# Reading an antibody interface with a cupin domain

The target is an (S)-ureidoglycine aminohydrolase cupin domain-containing protein from Pseudomonadota.

Target sequence: MTDASVSDISGIVDFAVATPELTHSKPAPDRLLAGTPEQKTRNFFSDSTGQFFAGTWESTPGKWRVRYAESEFCHILRGQVHIEDERGNGRTFQTGDSFVVPAGFIGTWHVKVPTLKLYAIFEAASK

Starting antibody Fv, numbered sequentially along each chain: VH: QVQLVQSGAEVKKPGASVKVSCKASGYTFRLYDMHWVRQAPGQGLEWMGYIDPFLGTAKYNEKFKGKATMTSDTSASTAYMELSSLRSDDTAVYYCARISVMLQSFLYWGQGTTVTVSS VL: DIVMTQSPSTLSASVGDRVTITCKASQSISSKLAWYQQKPGKAPKLLISDATLLQSGVPSRFSGSGSGTEFTLTISSLQPDDFATYFCQQKFSYPWTFGQGTKLEIK

A model of the two together, with the target as the first chain:
């Protein structure tokens, strides 16, 4: 006998039909550098260890400091962001681009136009 | 492994100040906020605020603004909390604690520092 | 500030009993609730995050449920190691707040 619960199709989270809670946020005031960005998150999945999360995120334009203890996969569904490191070197990502922000990254996100992305996030155990 | 080691117990008179330290190891210090939680004798837990060791900025529970000052020294991987103008109702155990970013829950705690304020 | 109210304040029970502790929030906090265990002279220990997510290394006899304003912590078969004080904590909005605690004592 197999453990059918881990192989069951009903355990697959389909973003097209799931209705996760909509969470509103904005960057902390001491991290905000420009604009009045307002963010919305739909977190579709959290694993049983609390280390892996997946969902969608959107933001209105703005610029803020970021500090990554986790690694984040991003796929831009629409919009444009510019990401810079502490030395001022940066990259612009736009609709259709995919990238990973690795754990340990410190810098800024600059959302240039209203942006929507898919994300997957992993926070390693600190041990 | 993550460890948070706090400074030893303090006995102070009313009106004095005290600075509690929390030395962190086992992780990259500047990537995580360090929180402070107090527990008065026989009572529950109160969140006091946190220090962001990268930016050097703190967020305080309004109840403790003016009483507590939270700082850090990233080169020493150490967070500090100073309590000023001590009164007898400041007697408590003070914990430093670090969250899991994704869970936003206190996964790691210091051993606590007992501060006693008495005449 | 969101007020977290635990009940009961003290609970007497025997080894093997099923124990339930409740925590009520003064407003909806979605599932943004954690449970902690604290033994005398020790720092709190995280048991459950996000109302239901059992922390690694916590025995499976512990479970959590609820959302919105009412939450429960259940110990399905009480063991001697479980006599302690339990706190809930909301992480929905700052300032983060704890329940007043539930002391679980041996009967």
């Amino acid at each position: 006998m197999t453990d059918a619960s881990v192989s069951d199709i009903s355990g697959i989270v389909d973003f097209a039909v799931a209705t996760p809670e909509l969470t509103h946020s904005k960057p902390a005031p001491d991290r905000l550098l420009a604009g009045t960005p307002e963010q919305k998150t739909r977190n579709f999945f959290s694993d049983s260890t609390g280390q892996f999360f997946a969902g969608t995120w959107e933001s209105t334009p703005g610029k803020w400091r970021v500090r990554y203890a986790e690694s984040e996969f991003c796929h831009i569904l629409r919009g444009q962001v510019h990401i810079e490191d502490e030395r001022g070197n940066g990259r612009t990502f736009q609709t259709g681009d995919s990238f990973v922000v690795p754990a340990g990254f410190i810098g800024t996100w600059h959302v240039k136009v209203p942006t929507l992305k898919l994300y997957a996030i992993f926070e390693a155990a600190s041990k | 492994q993550v460890q948070l080691v706090q400074s030893g117990a303090e006995v102070k008179k009313p009106g004095a100040s005290v600075k509690v330290s929390c030395k962190a190891s086992g992780y990259t210090f500047r990537l995580y906020d360090m929180h402070w939680v107090r527990q008065a004798p026989g009572q529950g837990l109160e969140w006091m605020g946190y220090i962001d060791p990268f930016l050097g900025t703190a967020k305080y529970n309004e109840k403790f603004k003016g009483k507590a000052t939270m700082t850090s020294d990233t080169s020493a991987s150490t967070a500090y909390m100073e309590l000023s103008s001590l009164r007898s109702d400041d007697t408590a155990v003070y914990y430093c604690a670090r969250i899991s970013v994704m869970l936003q829950s206190f996964l790691y705690w210091g051993q606590g520092t007992t501060v006693t304020v008495s005449s | 500030d969101i007020v977290m109210t635990q009940s009961p304040s003290t609970l007497s029970a025997s080894v093997g009993d099923r124990v339930t502790i409740t925590c009520k929030a003064s407003q909806s906090i979605s599932s943004k609730l954690a449970w902690y265990q604290q033994k005398p002279g020790k720092a709190p220990k995280l048991l459950i995050s996000d109302a239901t997510l059992l922390q690694s290394g916590v025995p499976s006899r512990f479970s959590g449920s609820g959302s919105g304003t009412e939450f429960t912590l259940t110990i399905s078969s009480l063991q001697p190691d479980d006599f302690a004080t339990y706190f809930c904590q909301q992480k929905f909005s700052y300032p983060w707040t704890f329940g007043q605690g539930t002391k679980l004592e041996i009967k």

Every structure and binding effect described here is computed rather than measured.

## CDR-L1 and CDR-H3

What does light-chain S30D do to the starting design? Predicted binding is essentially unchanged, and Ser30 stays. The serine hydrogen-bonds to target Glu21, whereas aspartate sets a negative charge against it, and heavy-chain Arg98 loses its hydrogen bond to target Ser126. The contacts do not explain why this costs so little.

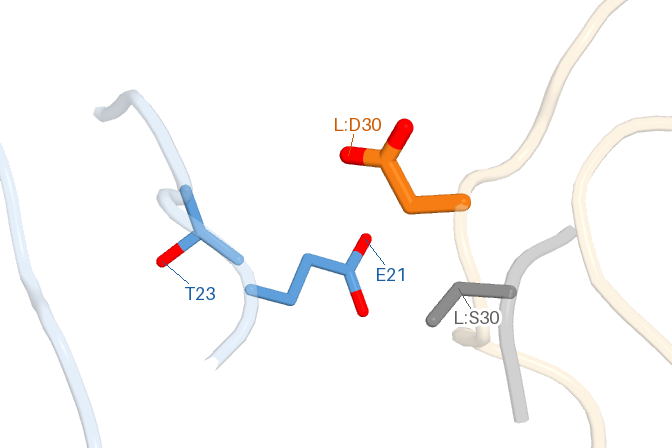
Light-chain S30D near target Glu21 and Thr23, with the old side chain gray, the new one orange and target residues blue. Dashes in these pictures mark polar contacts in a single prediction; the text goes by what most predictions agree on, which may be fewer bonds.

How does heavy-chain M102R fare? Computed binding goes down. Met102 rests against target Phe53, Glu70, Ile121 and Glu123, while the arginine variant cannot be placed reliably. Despite the nearby acids, a charge probably suits the hydrophobic Phe53 and Ile121 poorly.

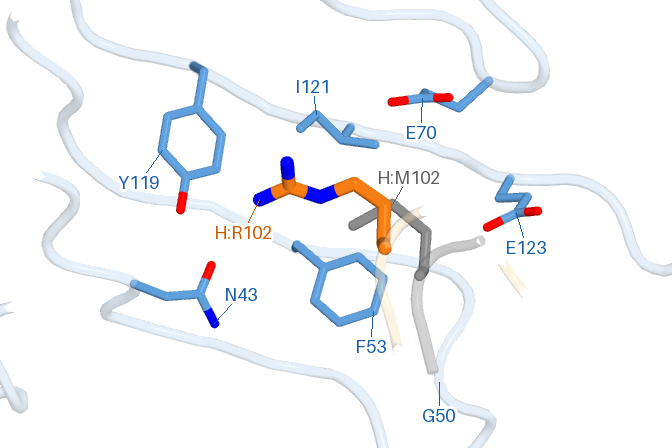
Heavy-chain M102R among target Phe53, Glu70, Ile121 and Glu123.

## The light-chain loops and CDR-H1

What follows from light-chain Q55L? Predicted binding is improved, and this variant becomes the parent sequence for the next mutations. Gln55 has no steady target contact, and leucine only grazes target Ser48, so the benefit may be indirect. Heavy-chain Arg98 trades its hydrogen bond to target Ser126 for a salt bridge with target Glu123, heavy-chain Val101 settles against that glutamate, and light-chain Lys32 gains a hydrogen bond to target Thr23.

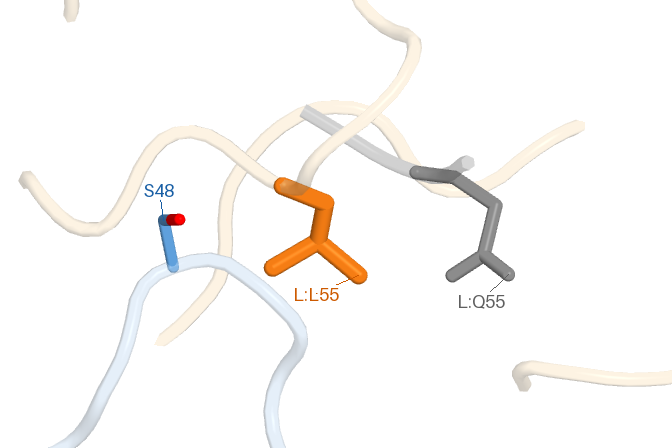
Light-chain Q55L beside target Ser48.

What about leucine in the other chain, as heavy-chain D33L? This variant is a far poorer predicted binder. Asp33 forms salt bridges with target Arg31 and Arg67, and with leucine no dependable complex emerges. Those arginines likely need a negative partner here.

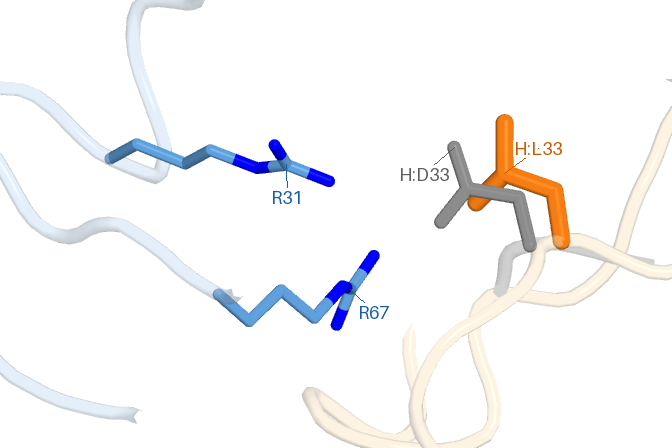
Heavy-chain D33L facing target Arg31 and Arg67.

How does light-chain S30L compare with the parent sequence? Computed binding goes up sharply, and the mutation is carried forward. Leucine lies against target Glu21 instead of hydrogen-bonding to it, and light-chain Lys32 gains a salt bridge with that glutamate. Heavy-chain Tyr108 also hydrogen-bonds to the backbone of target Ser126, although heavy-chain Arg98 loses its salt bridge. A nonpolar neighbor may favor the lysine–glutamate pair in a way that neither serine nor aspartate does.

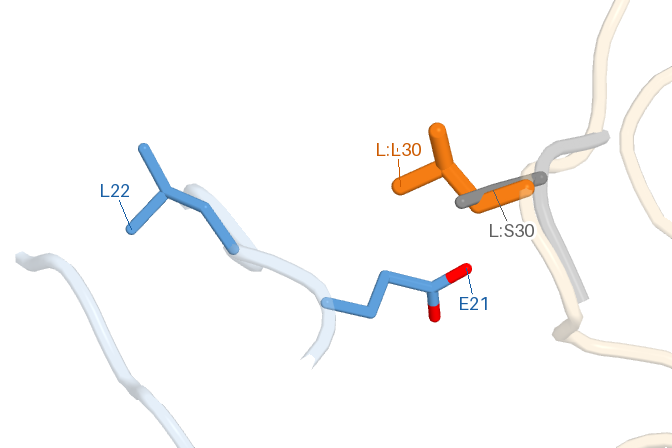
Light-chain S30L near target Glu21 and Leu22.

What happens when light-chain L53G removes a side chain? Predicted binding is greatly reduced. Leu53 touches target Ser46, and with glycine the antibody's placement becomes uncertain. So modest a contact hardly explains the loss; leucine may also help shape its loop.

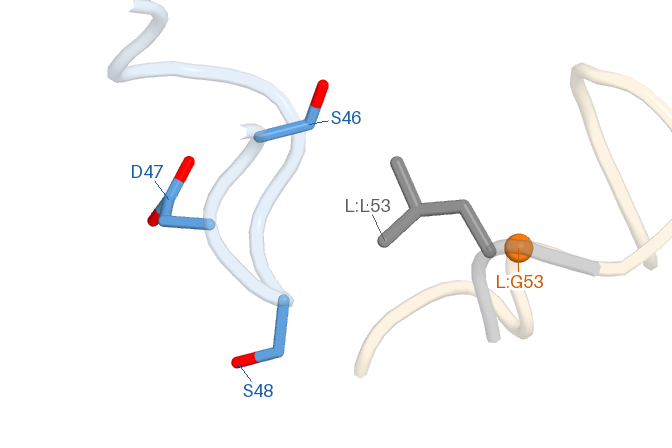
Light-chain L53G beside target Ser46, Asp47 and Ser48.

## Around target Arg67

What comes of exchanging a ring for an acid in heavy-chain F54D? Computed binding stays about level, and Phe54 is retained. The ring lies against target Arg67 and Ile106. Aspartate still touches Arg67 and forms salt bridges with target Arg31 and Arg65. However, heavy-chain Arg30 now sits near the like-charged Arg65, and heavy-chain Tyr108 lets go of target Ser126, so gains and losses plausibly cancel.

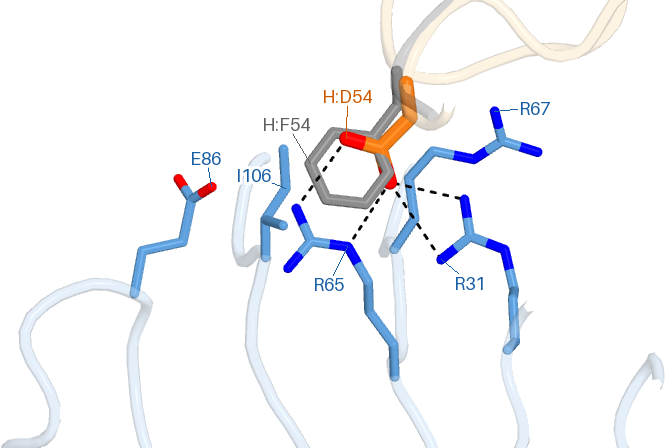
Heavy-chain F54D among target Arg31, Arg65, Arg67 and Ile106.

And if heavy-chain L31K adds a positive charge? By the model, the variant is much less likely to bind. Leu31 makes a backbone hydrogen bond to target Arg67 and nestles against target Ala69, Gly104 and Ile106. Lysine yields no trustworthy arrangement, perhaps because it brings its charge onto a largely nonpolar patch beside an arginine.

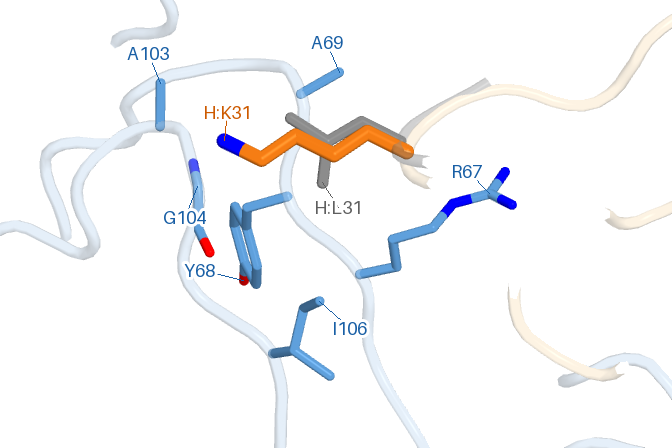
Heavy-chain L31K laid onto the parent sequence's pose, near target Arg67, Ala69, Gly104 and Ile106.

## CDR-H3 and CDR-L2

Where does heavy-chain S100I lead? It gives a better predicted binder, which becomes the parent sequence. Serine's hydrogen bond to target Glu123 gives way to isoleucine's contact with target Gly50. Glu123 regains its salt bridge with heavy-chain Arg98 and lies against heavy-chain Tyr32, though it loses a backbone hydrogen bond with heavy-chain Met102. The salt bridge from heavy-chain Arg30 to target Glu86 also goes. The new packing and charge pairing seem to outweigh these losses.

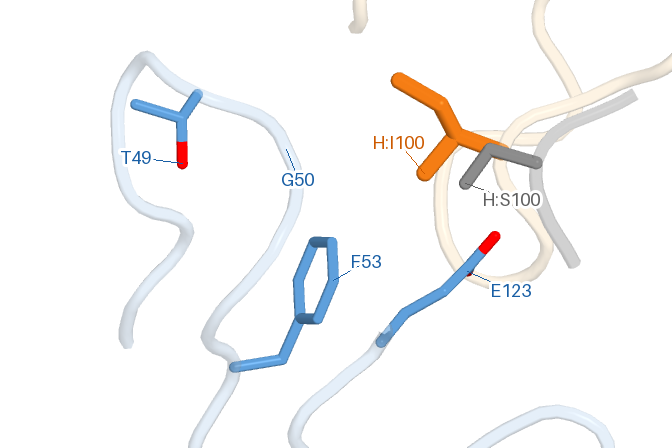
Heavy-chain S100I near target Gly50, Phe53 and Glu123.

What does a polar side chain do in light-chain L53Q? Computed binding drops steeply. In this parent sequence, Leu53 only brushes target Ser46, Asp47 and Ser48. Glutamine hydrogen-bonds to Ser46, but heavy-chain Ile100 loses contact with target Gly50. The new bond may not repay that loss and the cost of taking an amide out of water.

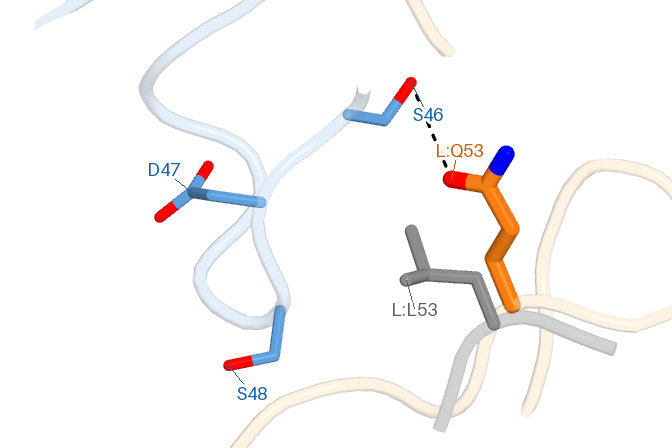
Light-chain L53Q alongside target Ser46, Asp47 and Ser48.

How does the interface respond to heavy-chain V101Y? Predicted binding is strongly reduced. Valine touches target Glu70 and Glu123; tyrosine keeps the Glu70 contact and the backbone hydrogen bond to Glu123, but no longer rests against the latter. Although heavy-chain Arg30 and Leu31 gain contacts elsewhere, the ring may be too bulky here.

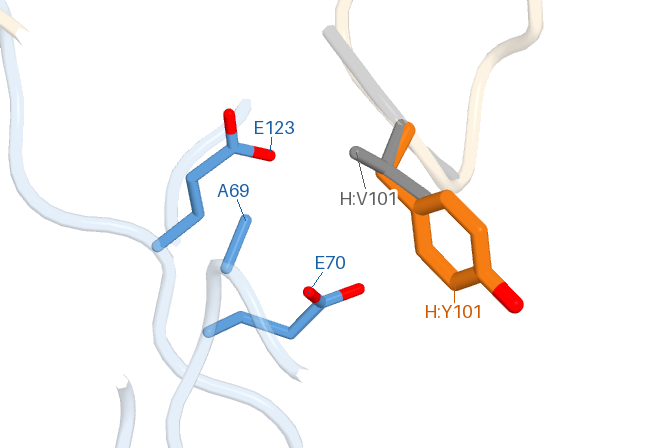
Heavy-chain V101Y near target Ala69, Glu70 and Glu123.

What is the effect of light-chain S56G? The variant is about as likely to bind, by the model, and Ser56 stays. Glycine loses serine's contact with target Thr49 but preserves the backbone-to-backbone hydrogen bond with target Ser48. That bond needs no side chain, which probably explains the tolerance.

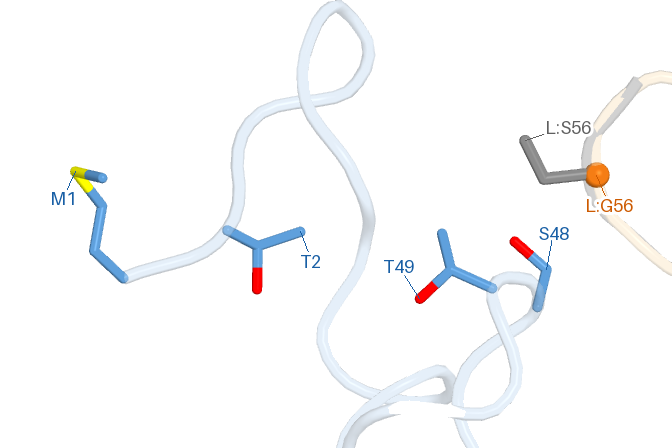
Light-chain S56G beside target Ser48 and Thr49.

What if heavy-chain I100Y introduces an aromatic ring? The result is a much poorer predicted binder. Where isoleucine touches target Gly50, tyrosine also reaches target Glu123 and Ala125 and hydrogen-bonds to the backbones of Gly50 and Glu123. Yet heavy-chain Tyr32 and Arg98 both lose their hold on Glu123. The ring appears to displace partners worth more than its own contacts.

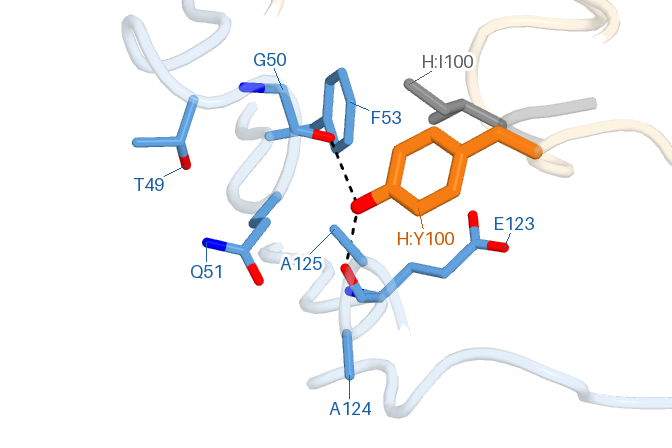
Heavy-chain I100Y among target Gly50, Glu123 and Ala125.

How does leucine's isomer perform in light-chain L53I? Predicted binding is reduced. Both side chains skim target Ser46, Asp47 and Ser48. Heavy-chain Val101 loses contact with target Glu70 while other contacts form, so the cause is unclear. Taken with glycine and glutamine, the result suggests that leucine's shape matters as well as its hydrophobicity.

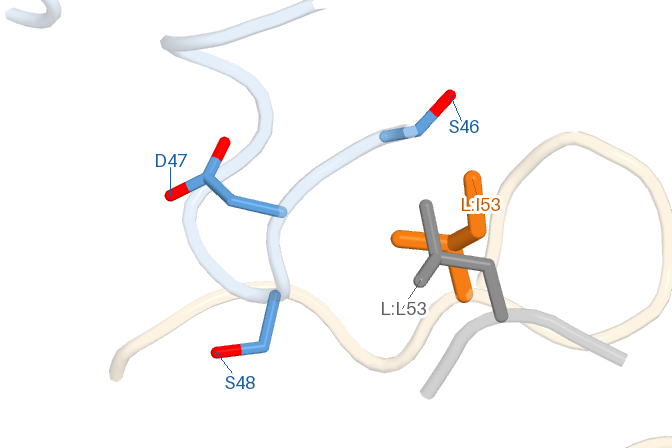
Light-chain L53I next to target Ser46, Asp47 and Ser48.

## The patches at target Ala69 and Phe53

What does heavy-chain L31W bring? Computed binding goes down. Tryptophan keeps leucine's backbone hydrogen bond to target Arg67 and its contacts with target Ala69 and Gly104, and adds target Ala103. Meanwhile, heavy-chain Val101 stops resting against target Glu123. Bulk seems less damaging here than lysine's charge, but may disturb the neighboring fit.

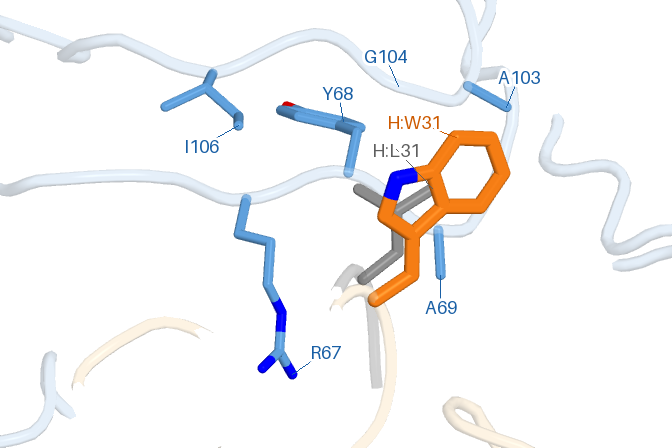
Heavy-chain L31W near target Arg67, Ala69, Ala103 and Gly104.

And what of heavy-chain M102F? Predicted binding is about unchanged, so Met102 remains. Both residues lie against target Phe53, Tyr119 and Ile121, and phenylalanine also reaches target Asn43. Set beside the arginine variant, this suggests that hydrophobic character matters more here than exact shape.

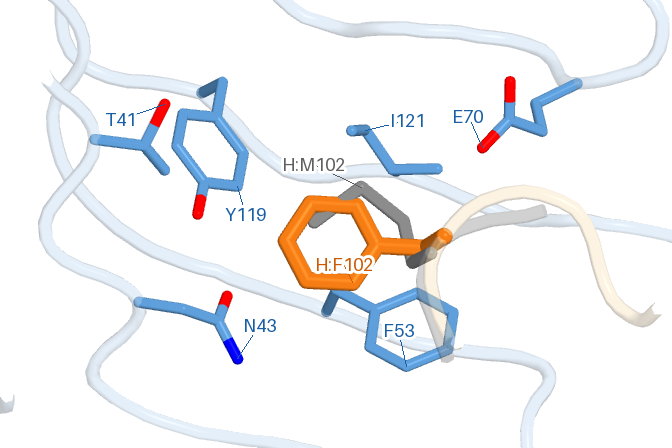
Heavy-chain M102F among target Asn43, Phe53, Tyr119 and Ile121.

## The whole interface

The best design of the series carries light-chain S30L/Q55L and heavy-chain S100I. It is a far better predicted binder than the starting design, and its interface is modelled with confidence.

Final sequence: VH: QVQLVQSGAEVKKPGASVKVSCKASGYTFRLYDMHWVRQAPGQGLEWMGYIDPFLGTAKYNEKFKGKATMTSDTSASTAYMELSSLRSDDTAVYYCARIIVMLQSFLYWGQGTTVTVSS VL: DIVMTQSPSTLSASVGDRVTITCKASQSILSKLAWYQQKPGKAPKLLISDATLLLSGVPSRFSGSGSGTEFTLTISSLQPDDFATYFCQQKFSYPWTFGQGTKLEIK

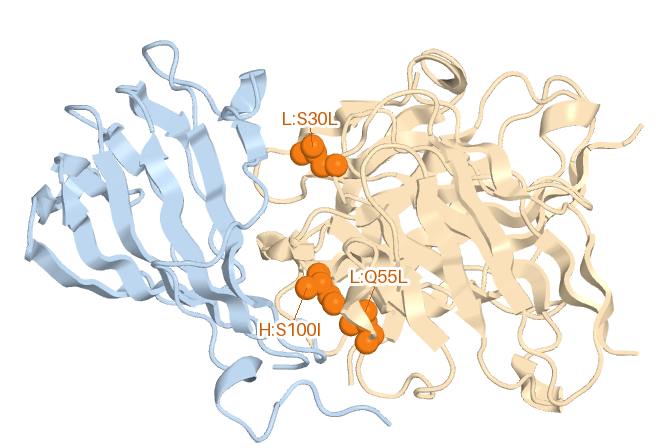
The final complex, with the target pale blue, the antibody pale orange and the side chains that differ from the start as orange spheres.

What, then, does this target want from a binder? The predictions favor complementary charges. Heavy-chain Asp33 and Asp52 meet target Arg31 and Arg67, heavy-chain Arg98 meets target Glu123, and light-chain Lys32 meets target Glu21. Of these antibody residues, only Asp33 is tested by mutation.

Around those pairs, the predictions favor nonpolar side chains of moderate size: heavy-chain Leu31, Ile100 and Val101, methionine or phenylalanine at heavy-chain 102, and leucine at light-chain 30, 53 and 55. Heavy-chain 54 accepts phenylalanine or aspartate, and light-chain 56 serine or glycine.

They disfavor positive charge at heavy-chain 31 and 102, large rings at heavy-chain 31, 100 and 101, and replacing heavy-chain Asp33 or light-chain Leu53. Extra contacts are best avoided when they cost target Glu123 both its salt bridge and its hydrogen bond with heavy-chain Tyr32.